Mutating an antibody Fv against an acetyltransferase

The target is an acetyltransferase from the Rhizobium/Agrobacterium group.

Target sequence: MFQAFDSRGGQPLGPEEFSMVQSLIRDYCRERMVDPSGGEAKEAARELLTWFQIGVTDQHRLRELLNSRN

Starting Fv, numbered sequentially along each chain: VH: QVQLVQSGAEVKKPGSSVKVSCKASGYTFTIYLYHWVRQAPGQGLEWMGEIDPYDGVTDYNQRFKGRVTITADESTSTAYMELSSLRSEDTAVYYCARLEFLGFDDLDIWGQGTLVTVSS VL: DIVMTQTPLSLSVTPGQPASISCRSSQSFVRKDGNTGLHWYLQKPGQSPQLLIYEVSKRFSGVPDRFSGSGSGTDFTLKISRVEAEDVGVYYCMQYRLFKFTFGQGTKLEIK

Here is the predicted structure of the unmutated complex.
Amino acid sequence: MFQAFDSRGGQPLGPEEFSMVQSLIRDYCRERMVDPSGGEAKEAARELLTWFQIGVTDQHRLRELLNSRN
Amino acid sequence: QVQLVQSGAEVKKPGSSVKVSCKASGYTFTIYLYHWVRQAPGQGLEWMGEIDPYDGVTDYNQRFKGRVTITADESTSTAYMELSSLRSEDTAVYYCARLEFLGFDDLDIWGQGTLVTVSS
Amino acid sequence: DIVMTQTPLSLSVTPGQPASISCRSSQSFVRKDGNTGLHWYLQKPGQSPQLLIYEVSKRFSGVPDRFSGSGSGTDFTLKISRVEAEDVGVYYCMQYRLFKFTFGQGTKLEIK
């Protein structure tokens, strides 16, 4: 279940938004050879959810923001 | 109720292909990744591959040398695994299982398994 | 490739006695957040595997508290404080890393 992100402070995502976030983080991890169960992946997911919560919901835009982090 | 229901047992000849289905119910299909794991008689579990049904992206265990194809159909909430060029060594129970990628990274729900027997 | 090695491969236990199963990873795995993708599954006779312990030590919903997990680095242990007849089956450790699942070879638990 999507517990770690729900417990720390956002509205729960709907199924479509959750699926998009999952896909974005999967791609991020594969491109960077990052373990999806590790701390970097979870930090990237938290950033993504934060952008989502402030109204950035377009998949293309979210991918750009995710790819420009660090 | 949350479940994965697989298609029935199959008997196949060497050299043919098999396609096993895995239908999800009781939850939203696209929020999980789907994995296929097989178990030969008396043997342990062997991971075959995964799919993200949101965009159809897959990853495969190279031990199958391109013989496995995993697909998903969002409209029917069903994942599929096709194994081609069957050999007697492919006789096994084939399981599908789901993964919550952003959560616990574990396989929490498994299908009931599909016995595939390859014999001449 | 990561190899997960379980010991023992077979275990025969008198009901009510403890049991301990070890799982060793061929590669050290250390994360800054302490989170390890090491999980334990039980496959009861004639059934599909079921999740027992996730992330080393967390019990899955409905799993009795007589099951516990521990470990770090390359060495992990599943313990059953008091084995019951319903605990028979094959126990697998599993690691999900870099989009790949790797299972241990399994430990068969039987009742004496």
């Amino acid at each position: 279940m999507f517990q770690a992100f729900d417990s720390r402070g956002g509205q729960p995502l709907g199924p479509e938004e959750f699926s998009m976030v999952q896909s974005l983080i999967r791609d991020y991890c594969r491109e960077r050879m990052v373990d999806p169960s590790g701390g970097e992946a979870k930090e990237a997911a938290r950033e993504l959810l934060t952008w989502f919560q402030i109204g950035v919901t377009d998949q293309h835009r979210l991918r750009e923001l995710l790819n420009s982090r660090n | 109720q949350v479940q994965l229901v697989q298609s029935g047992a199959e008997v196949k000849k060497p050299g043919s292909s098999v396609k096993v289905s895995c239908k999800a119910s009781g939850y939203t299909f696209t929020i999980y990744l789907y994995h296929w794991v097989r178990q030969a008689p008396g043997q342990g579990l062997e991971w075959m591959g995964e799919i993200d049904p949101y965009d159809g992206v897959t990853d495969y265990n190279q031990r199958f040398k391109g013989r496995v194809t995993i697909t998903a159909d969002e409209s029917t909430s069903t994942a599929y695994m096709e194994l081609s060029s069957l050999r007697s060594e492919d006789t096994a129970v084939y399981y599908c299982a789901r993964l919550e990628f952003l959560g616990f990274d574990d396989l929490d729900i498994w299908g009931q398994g599909t016995l595939v027997t390859v014999s001449s | 490739d990561i190899v997960m090695t379980q010991t023992p491969l077979s275990l025969s236990v008198t009901p009510g006695q403890p049991a301990s199963i070890s799982c060793r990873s061929s590669q050290s795995f250390v994360r800054k957040d302490g989170n390890t993708g090491l999980h334990w599954y039980l496959q009861k006779p004639g059934q599909s595997p079921q999740l027992l312990i996730y992330e080393v030590s967390k019990r899955f919903s409905g799993v009795p508290d007589r099951f516990s997990g521990s470990g770090s680095g390359t060495d992990f242990t599943l313990k059953i404080s008091r084995v019951e007849a319903e605990d028979v089956g094959v126990y697998y450790c599993m690691q999900y890393r870099l989009f790949k699942f790797t299972f241990g070879q399994g430990t068969k638990l039987e009742i004496k």

All structures and binding effects here are computed estimates, untested by experiment.

1. What do heavy-chain Tyr54Ser and Glu100Met do? Tyr54 lies against target Ser19, Met20 and Ser23 and hydrogen-bonds to Gln59; Glu100 only grazes the target. Prediction: The candidate ranks worse, and the starting design stays. No reliable complex emerges, so contacts cannot explain the loss, though removing the aromatic ring may contribute.

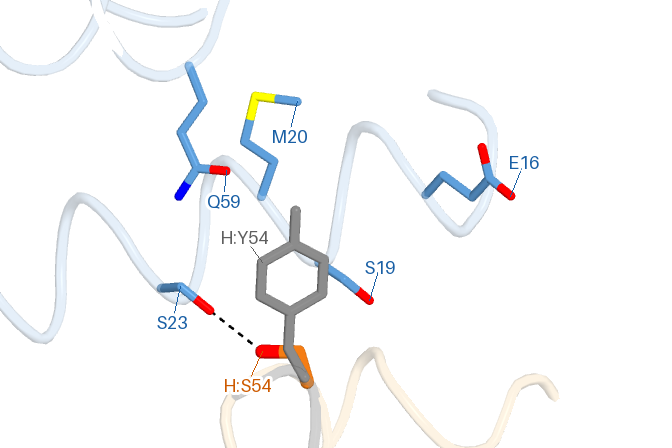
Heavy-chain Tyr54Ser near target Ser19, Met20 and Gln59, with the old side chain gray, the new one orange and target residues blue. Here and below, any dashes link polar atoms that lie close in one sampled model; the text follows the consensus of the predictions, so the two can differ.

2. How do heavy-chain Thr28Arg, Leu33Trp and Asp59Tyr fare with light-chain Arg97Tyr? Thr28 touches target Pro15, Leu33 and Asp59 skim target Gln22 and Arg30 respectively, and Arg97 forms a salt bridge with target Asp35. Prediction: Predicted affinity is lower, so the starting design is kept. The binding geometry is too uncertain to single out a cause.

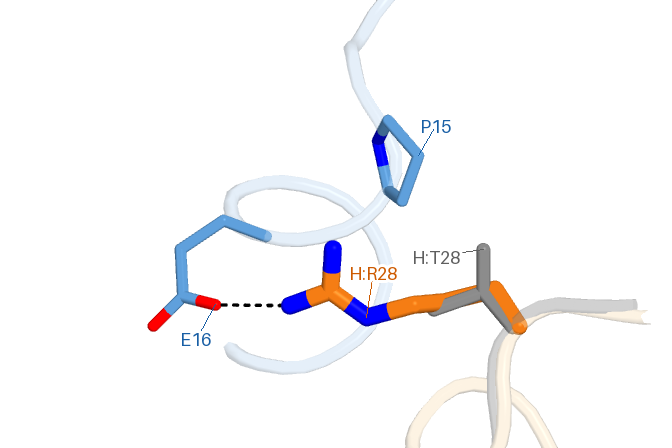
Heavy-chain Thr28Arg beside target Pro15 and Glu16.

3. What follows from heavy-chain Ile31Met, Glu100Gln and Phe101Leu with light-chain Arg31Ser? Ile31 contacts target Pro15, Phe18 and Gln22; Glu100 grazes target Phe18; Phe101 covers target Gln22, Ile25, Arg26 and Pro36; and Arg31 bonds to target Asp35 and Ser37. Prediction: A large predicted gain makes this the best design so far. Met31 and Leu101 keep most of the old contacts, and Gln100 now rests on target Phe18. Light-chain Ser31 gives up the arginine's bonds, while light-chain Leu98 gains contact with target Val34 and a backbone hydrogen bond to Asp35. Neutral glutamine may suit the aromatic surface better than charged glutamate, but no mutation can take sole credit.

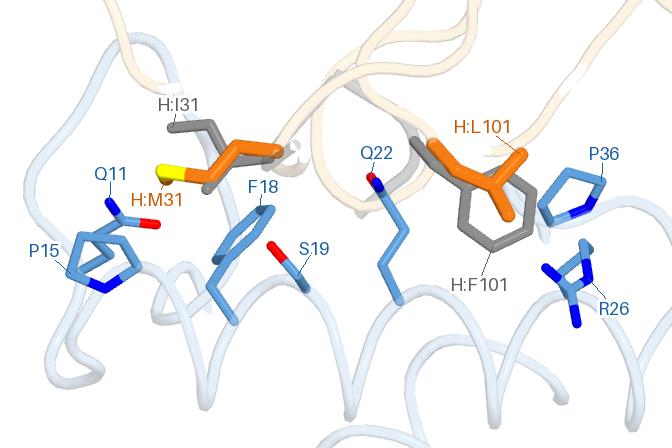
Heavy-chain Phe101Leu and Ile31Met among target Pro15, Phe18, Gln22, Arg26 and Pro36.

4. What about heavy-chain Gln100Pro with light-chain Leu98Ile? Gln100 touches target Phe18, while Leu98 meets target Met33, Val34 and Asp35. Prediction: Predicted binding is greatly reduced, and both mutations are dropped. No dependable complex shows why; proline may distort heavy-chain CDR3, or isoleucine's branching may fit the target loop poorly.

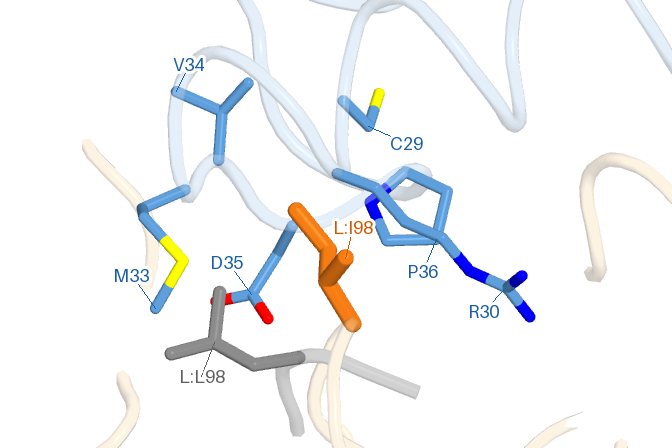
Light-chain Leu98Ile, overlaid on the earlier complex, near target Met33, Val34 and Asp35.

5. How do heavy-chain Thr30His and Asp52Glu compare? Thr30 hydrogen-bonds to target Ser19, and Asp52 pairs with target Arg26. Prediction: Predicted binding is essentially unchanged, and neither is kept. Both interactions survive, with His30 also reaching target Pro15 and Glu52 target Ser23. Heavy-chain Glu50 switches its salt bridge from target Arg30 to Arg26, suggesting a rearrangement without net benefit.

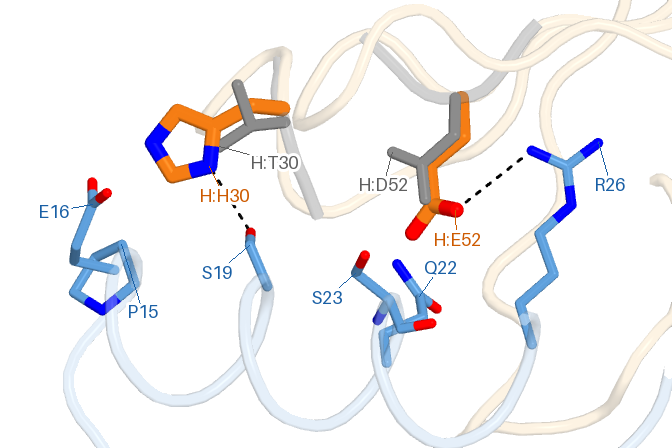
Heavy-chain Asp52Glu and Thr30His with target Pro15, Ser19, Ser23 and Arg26.

6. What happens with light-chain Asp33Asn and Phe99Glu? Asp33 pairs with target Lys42, and Phe99 sits against target Arg26, Cys29, Arg30 and Pro36. Prediction: This is a far poorer predicted binder and is set aside. Its placement is unresolved, but losing the aromatic packing or the salt bridge could be responsible.

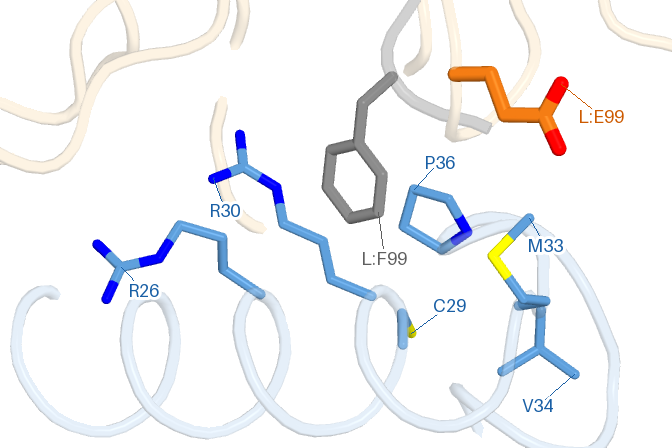
Light-chain Phe99Glu, overlaid on the earlier complex, near target Arg26, Cys29, Arg30 and Pro36.

7. What comes of heavy-chain Leu33Phe with light-chain Arg97Tyr? Leu33 touches target Gln22, and Arg97 pairs with target Asp35. Prediction: Predicted affinity is higher, and this becomes the best design so far. Phe33 spans target Gln22 and Arg26, whereas Tyr97 makes no lasting contact. Heavy-chain Asp52 gains a hydrogen bond to target Ser23, and heavy-chain Leu101 reaches target Ile25. The phenyl ring plausibly fills space beside the target helix; candidate 2's tryptophan may be too large, or undermined by accompanying mutations.

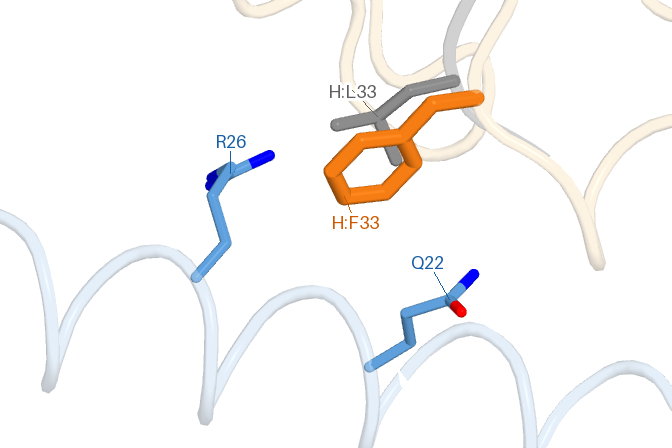
Heavy-chain Leu33Phe beside target Gln22 and Arg26.

8. Where do heavy-chain Asp55Glu and Leu102Pro lead? Asp55 pairs with target Arg26, and Leu102 nestles among target Phe2, Phe18, Val21, Gln22 and Ile25. Prediction: The candidate ranks far worse and is discarded. With no trustworthy structure, one can only suspect that proline sacrifices hydrophobic packing and constrains the loop.

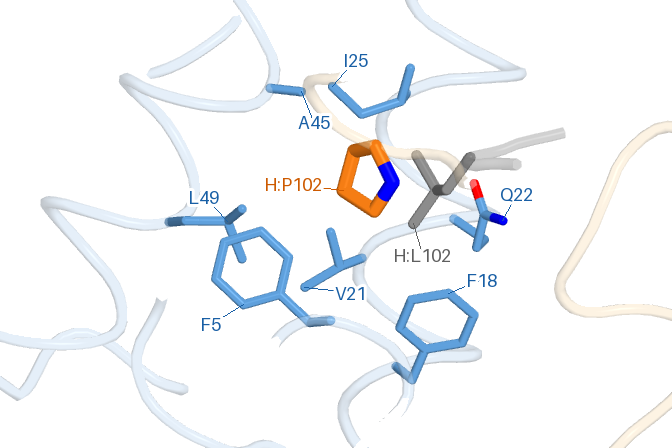
Heavy-chain Leu102Pro near target Phe18, Val21, Gln22 and Ile25.

9. What is the effect of heavy-chain Val57Lys and Asp105Pro? Val57 touches target Arg26, while Asp105 sits near the like-charged target Asp35. Prediction: The candidate ranks about the same and is not adopted. Lys57 adds a salt bridge to target Asp27 but approaches target Arg63, and Pro105 has no stable contact. Attraction and repulsion may roughly cancel.

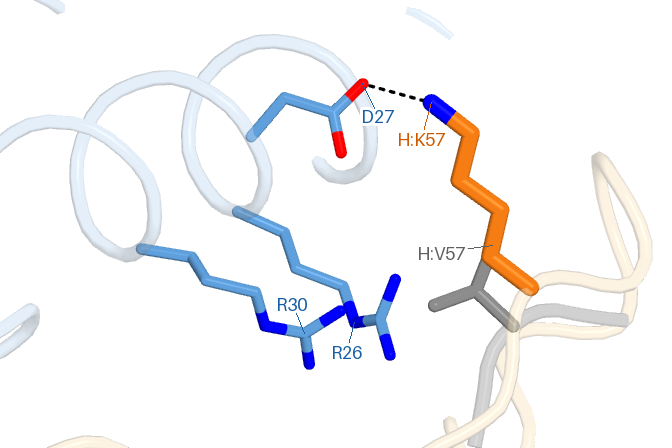
Heavy-chain Val57Lys with target Arg26, Asp27 and Arg30.

10. How do heavy-chain Tyr54His and Gln100Tyr fare? Tyr54 now hydrogen-bonds to target Glu16 and covers Ser19 and Met20; Gln100 rests on target Phe18. Prediction: There is a predicted loss, so neither carries forward. His54 no longer reaches target Glu16, Tyr100 only brushes the target, and heavy-chain Leu102 loses its Phe18 contact and Gln22 hydrogen bond on the target. Both mutations could loosen the fit along the helix.

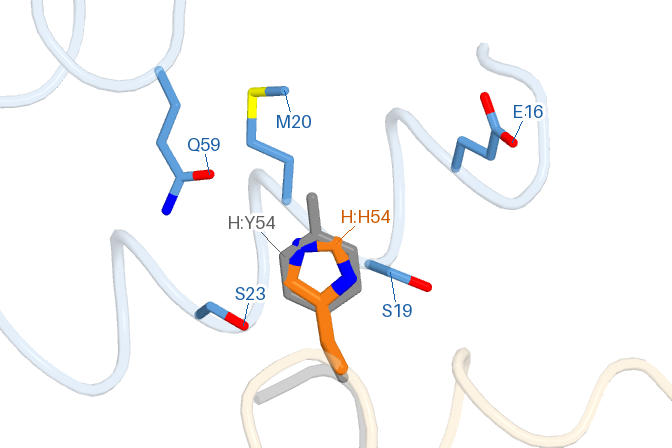
Heavy-chain Tyr54His beside target Glu16, Ser19 and Met20.

11. What if heavy-chain Glu50Met and Phe104Ser join light-chain Asp33Leu and Phe99Pro? Glu50 pairs with target Arg30, Phe104 has no persistent contact, Asp33 hydrogen-bonds to the backbone of target Gly39, and Phe99 covers target Arg26, Cys29, Arg30 and Pro36. Prediction: Predicted affinity is much lower, and the candidate is dropped. No clear binding arrangement emerges; the salt bridge, hydrogen bond and ring removed could each matter.

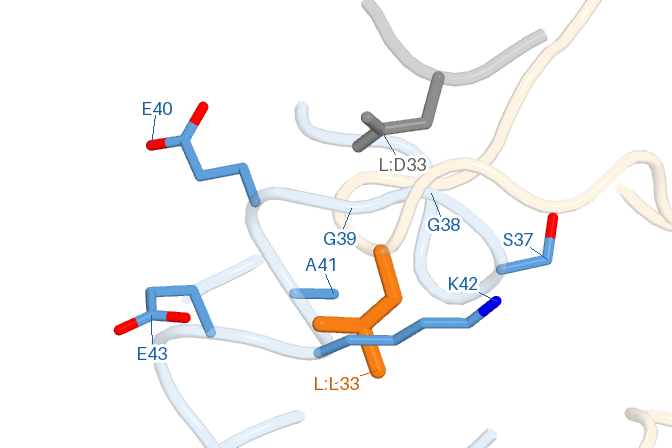
Light-chain Asp33Leu, overlaid on the earlier complex, near target Gly39, Glu40 and Lys42.

12. What do heavy-chain Tyr54Met and Leu102Asn bring? Tyr54 contacts target Glu16, Ser19 and Met20, and Leu102 occupies the hydrophobic patch around target Val21. Prediction: Predicted binding is reduced, leaving the best design so far in place. Met54 loses target Glu16, and Asn102 makes only a backbone hydrogen bond to target Met1. A polar amide probably suits that patch poorly, although both mutations may contribute.

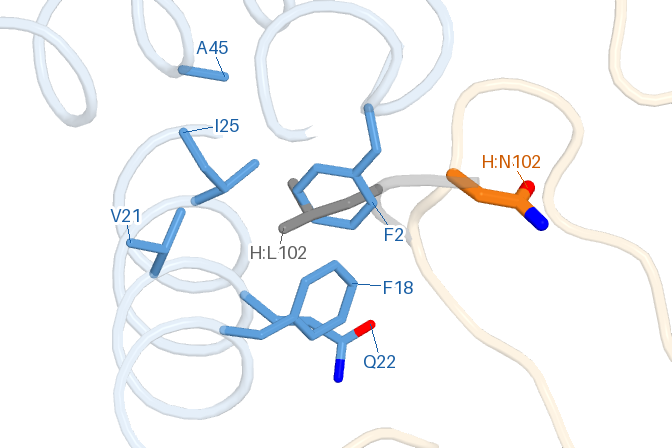
Heavy-chain Leu102Asn with target Phe2, Phe18, Val21 and Ile25.

13. What results from heavy-chain Thr58Lys with the light-chain reversal Tyr97Arg? Thr58 skims target Arg30, and Tyr97 has no regular partner. Prediction: Predicted affinity stays about level, and neither is retained. Lys58 remains peripheral, while Arg97 restores the salt bridge to target Asp35. That bridge seems to add little, pointing to heavy-chain Phe33 as the likelier source of candidate 7's gain.

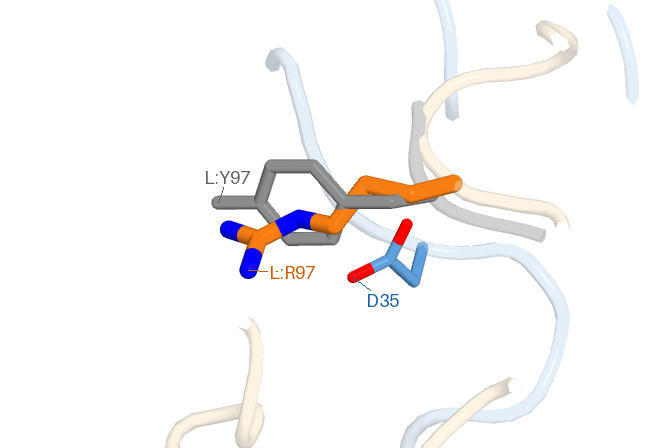
Light-chain Tyr97Arg beside target Asp35.

14. How about heavy-chain Met31Trp and Tyr54Asn? Met31 lies against target Pro15 and Phe18, and Tyr54 against target Glu16, Ser19 and Met20. Prediction: The candidate is a poorer predicted binder and is not kept. Trp31 adds a hydrogen bond to the backbone of target Pro15, which heavy-chain Thr28 stops touching. Asn54 bonds to target Ser23 but loses Glu16 and Met20, suggesting that the new hydrogen bonds do not repay the lost packing.

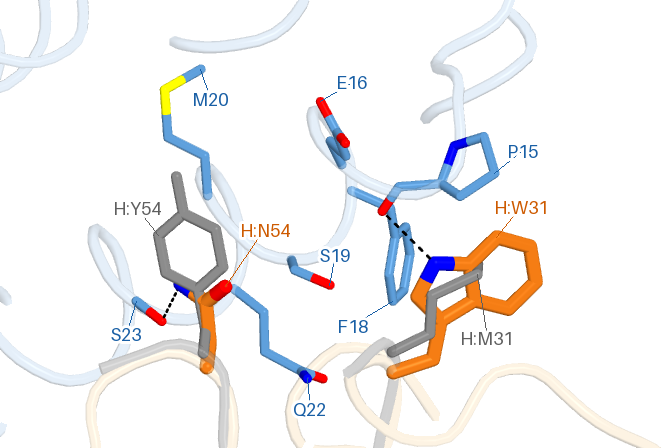
Heavy-chain Met31Trp and Tyr54Asn near target Pro15, Phe18, Ser19 and Ser23.

15. What happens with heavy-chain Thr28Glu and Leu101Asp? Thr28 touches target Pro15, and Leu101 fits against target Gln22, Ile25, Arg26 and Pro36. Prediction: The predicted loss is large, and both are rejected. Glu28 keeps its contact, but Asp101 retains only a backbone hydrogen bond to target Gln22. The antibody shifts, and heavy-chain Asp52 and Asp55 lose their salt bridges to target Arg26. Placing a charge at a hydrophobic contact is the likely cause.

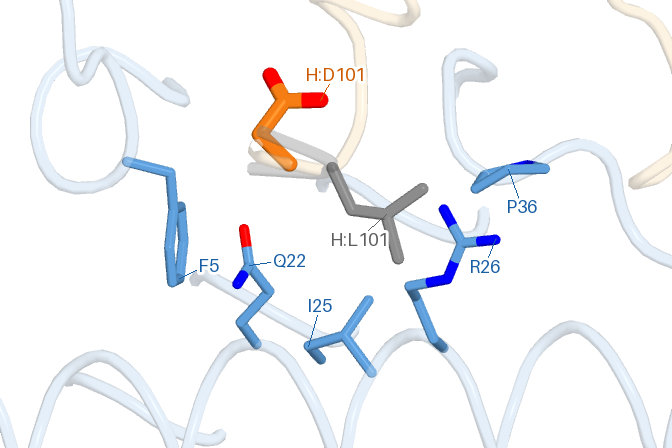
Heavy-chain Leu101Asp among target Gln22, Ile25, Arg26 and Pro36.

Candidate 7 is the best overall and ranks far better than the start, with moderate confidence in its modeled interface. It carries heavy-chain Ile31Met, Leu33Phe, Glu100Gln and Phe101Leu, plus light-chain Arg31Ser and Arg97Tyr.

Final sequence: VH: QVQLVQSGAEVKKPGSSVKVSCKASGYTFTMYFYHWVRQAPGQGLEWMGEIDPYDGVTDYNQRFKGRVTITADESTSTAYMELSSLRSEDTAVYYCARLQLLGFDDLDIWGQGTLVTVSS VL: DIVMTQTPLSLSVTPGQPASISCRSSQSFVSKDGNTGLHWYLQKPGQSPQLLIYEVSKRFSGVPDRFSGSGSGTDFTLKISRVEAEDVGVYYCMQYYLFKFTFGQGTKLEIK

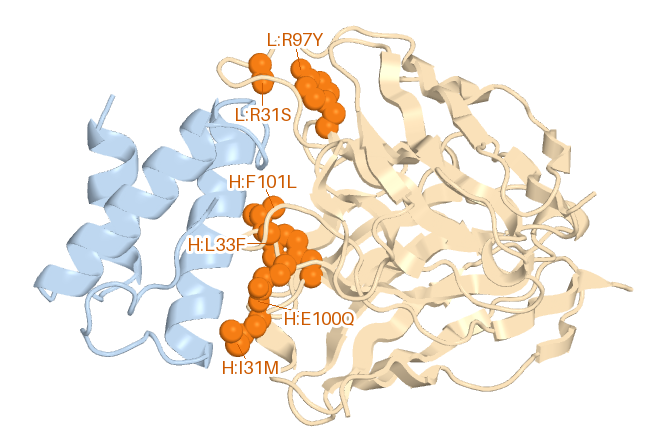
The final complex, with the target pale blue, the binder pale orange and mutated side chains as orange spheres.

The predictions favor hydrophobic packing along the target helix: leucines at heavy-chain 101 and 102 around target Ile25, and phenylalanines at heavy-chain 33 and light-chain 99 beside target Arg26. Heavy-chain Met31 and neutral Gln100 cover target Phe18. Tyrosine appears preferred at heavy-chain 54, since every candidate replacing it ranks worse, though always alongside another mutation. Acidic heavy-chain residues complement the target's arginines, with Asp52 and Asp55 facing target Arg26, and Glu50 and Asp59 facing target Arg30.

The same predictions argue against proline at heavy-chain 100 or 102 or light-chain 99, and against polar or charged replacements for the central leucines and light-chain Phe99. Extra salt bridges to target Asp27 or Asp35 bring no clear predicted gain.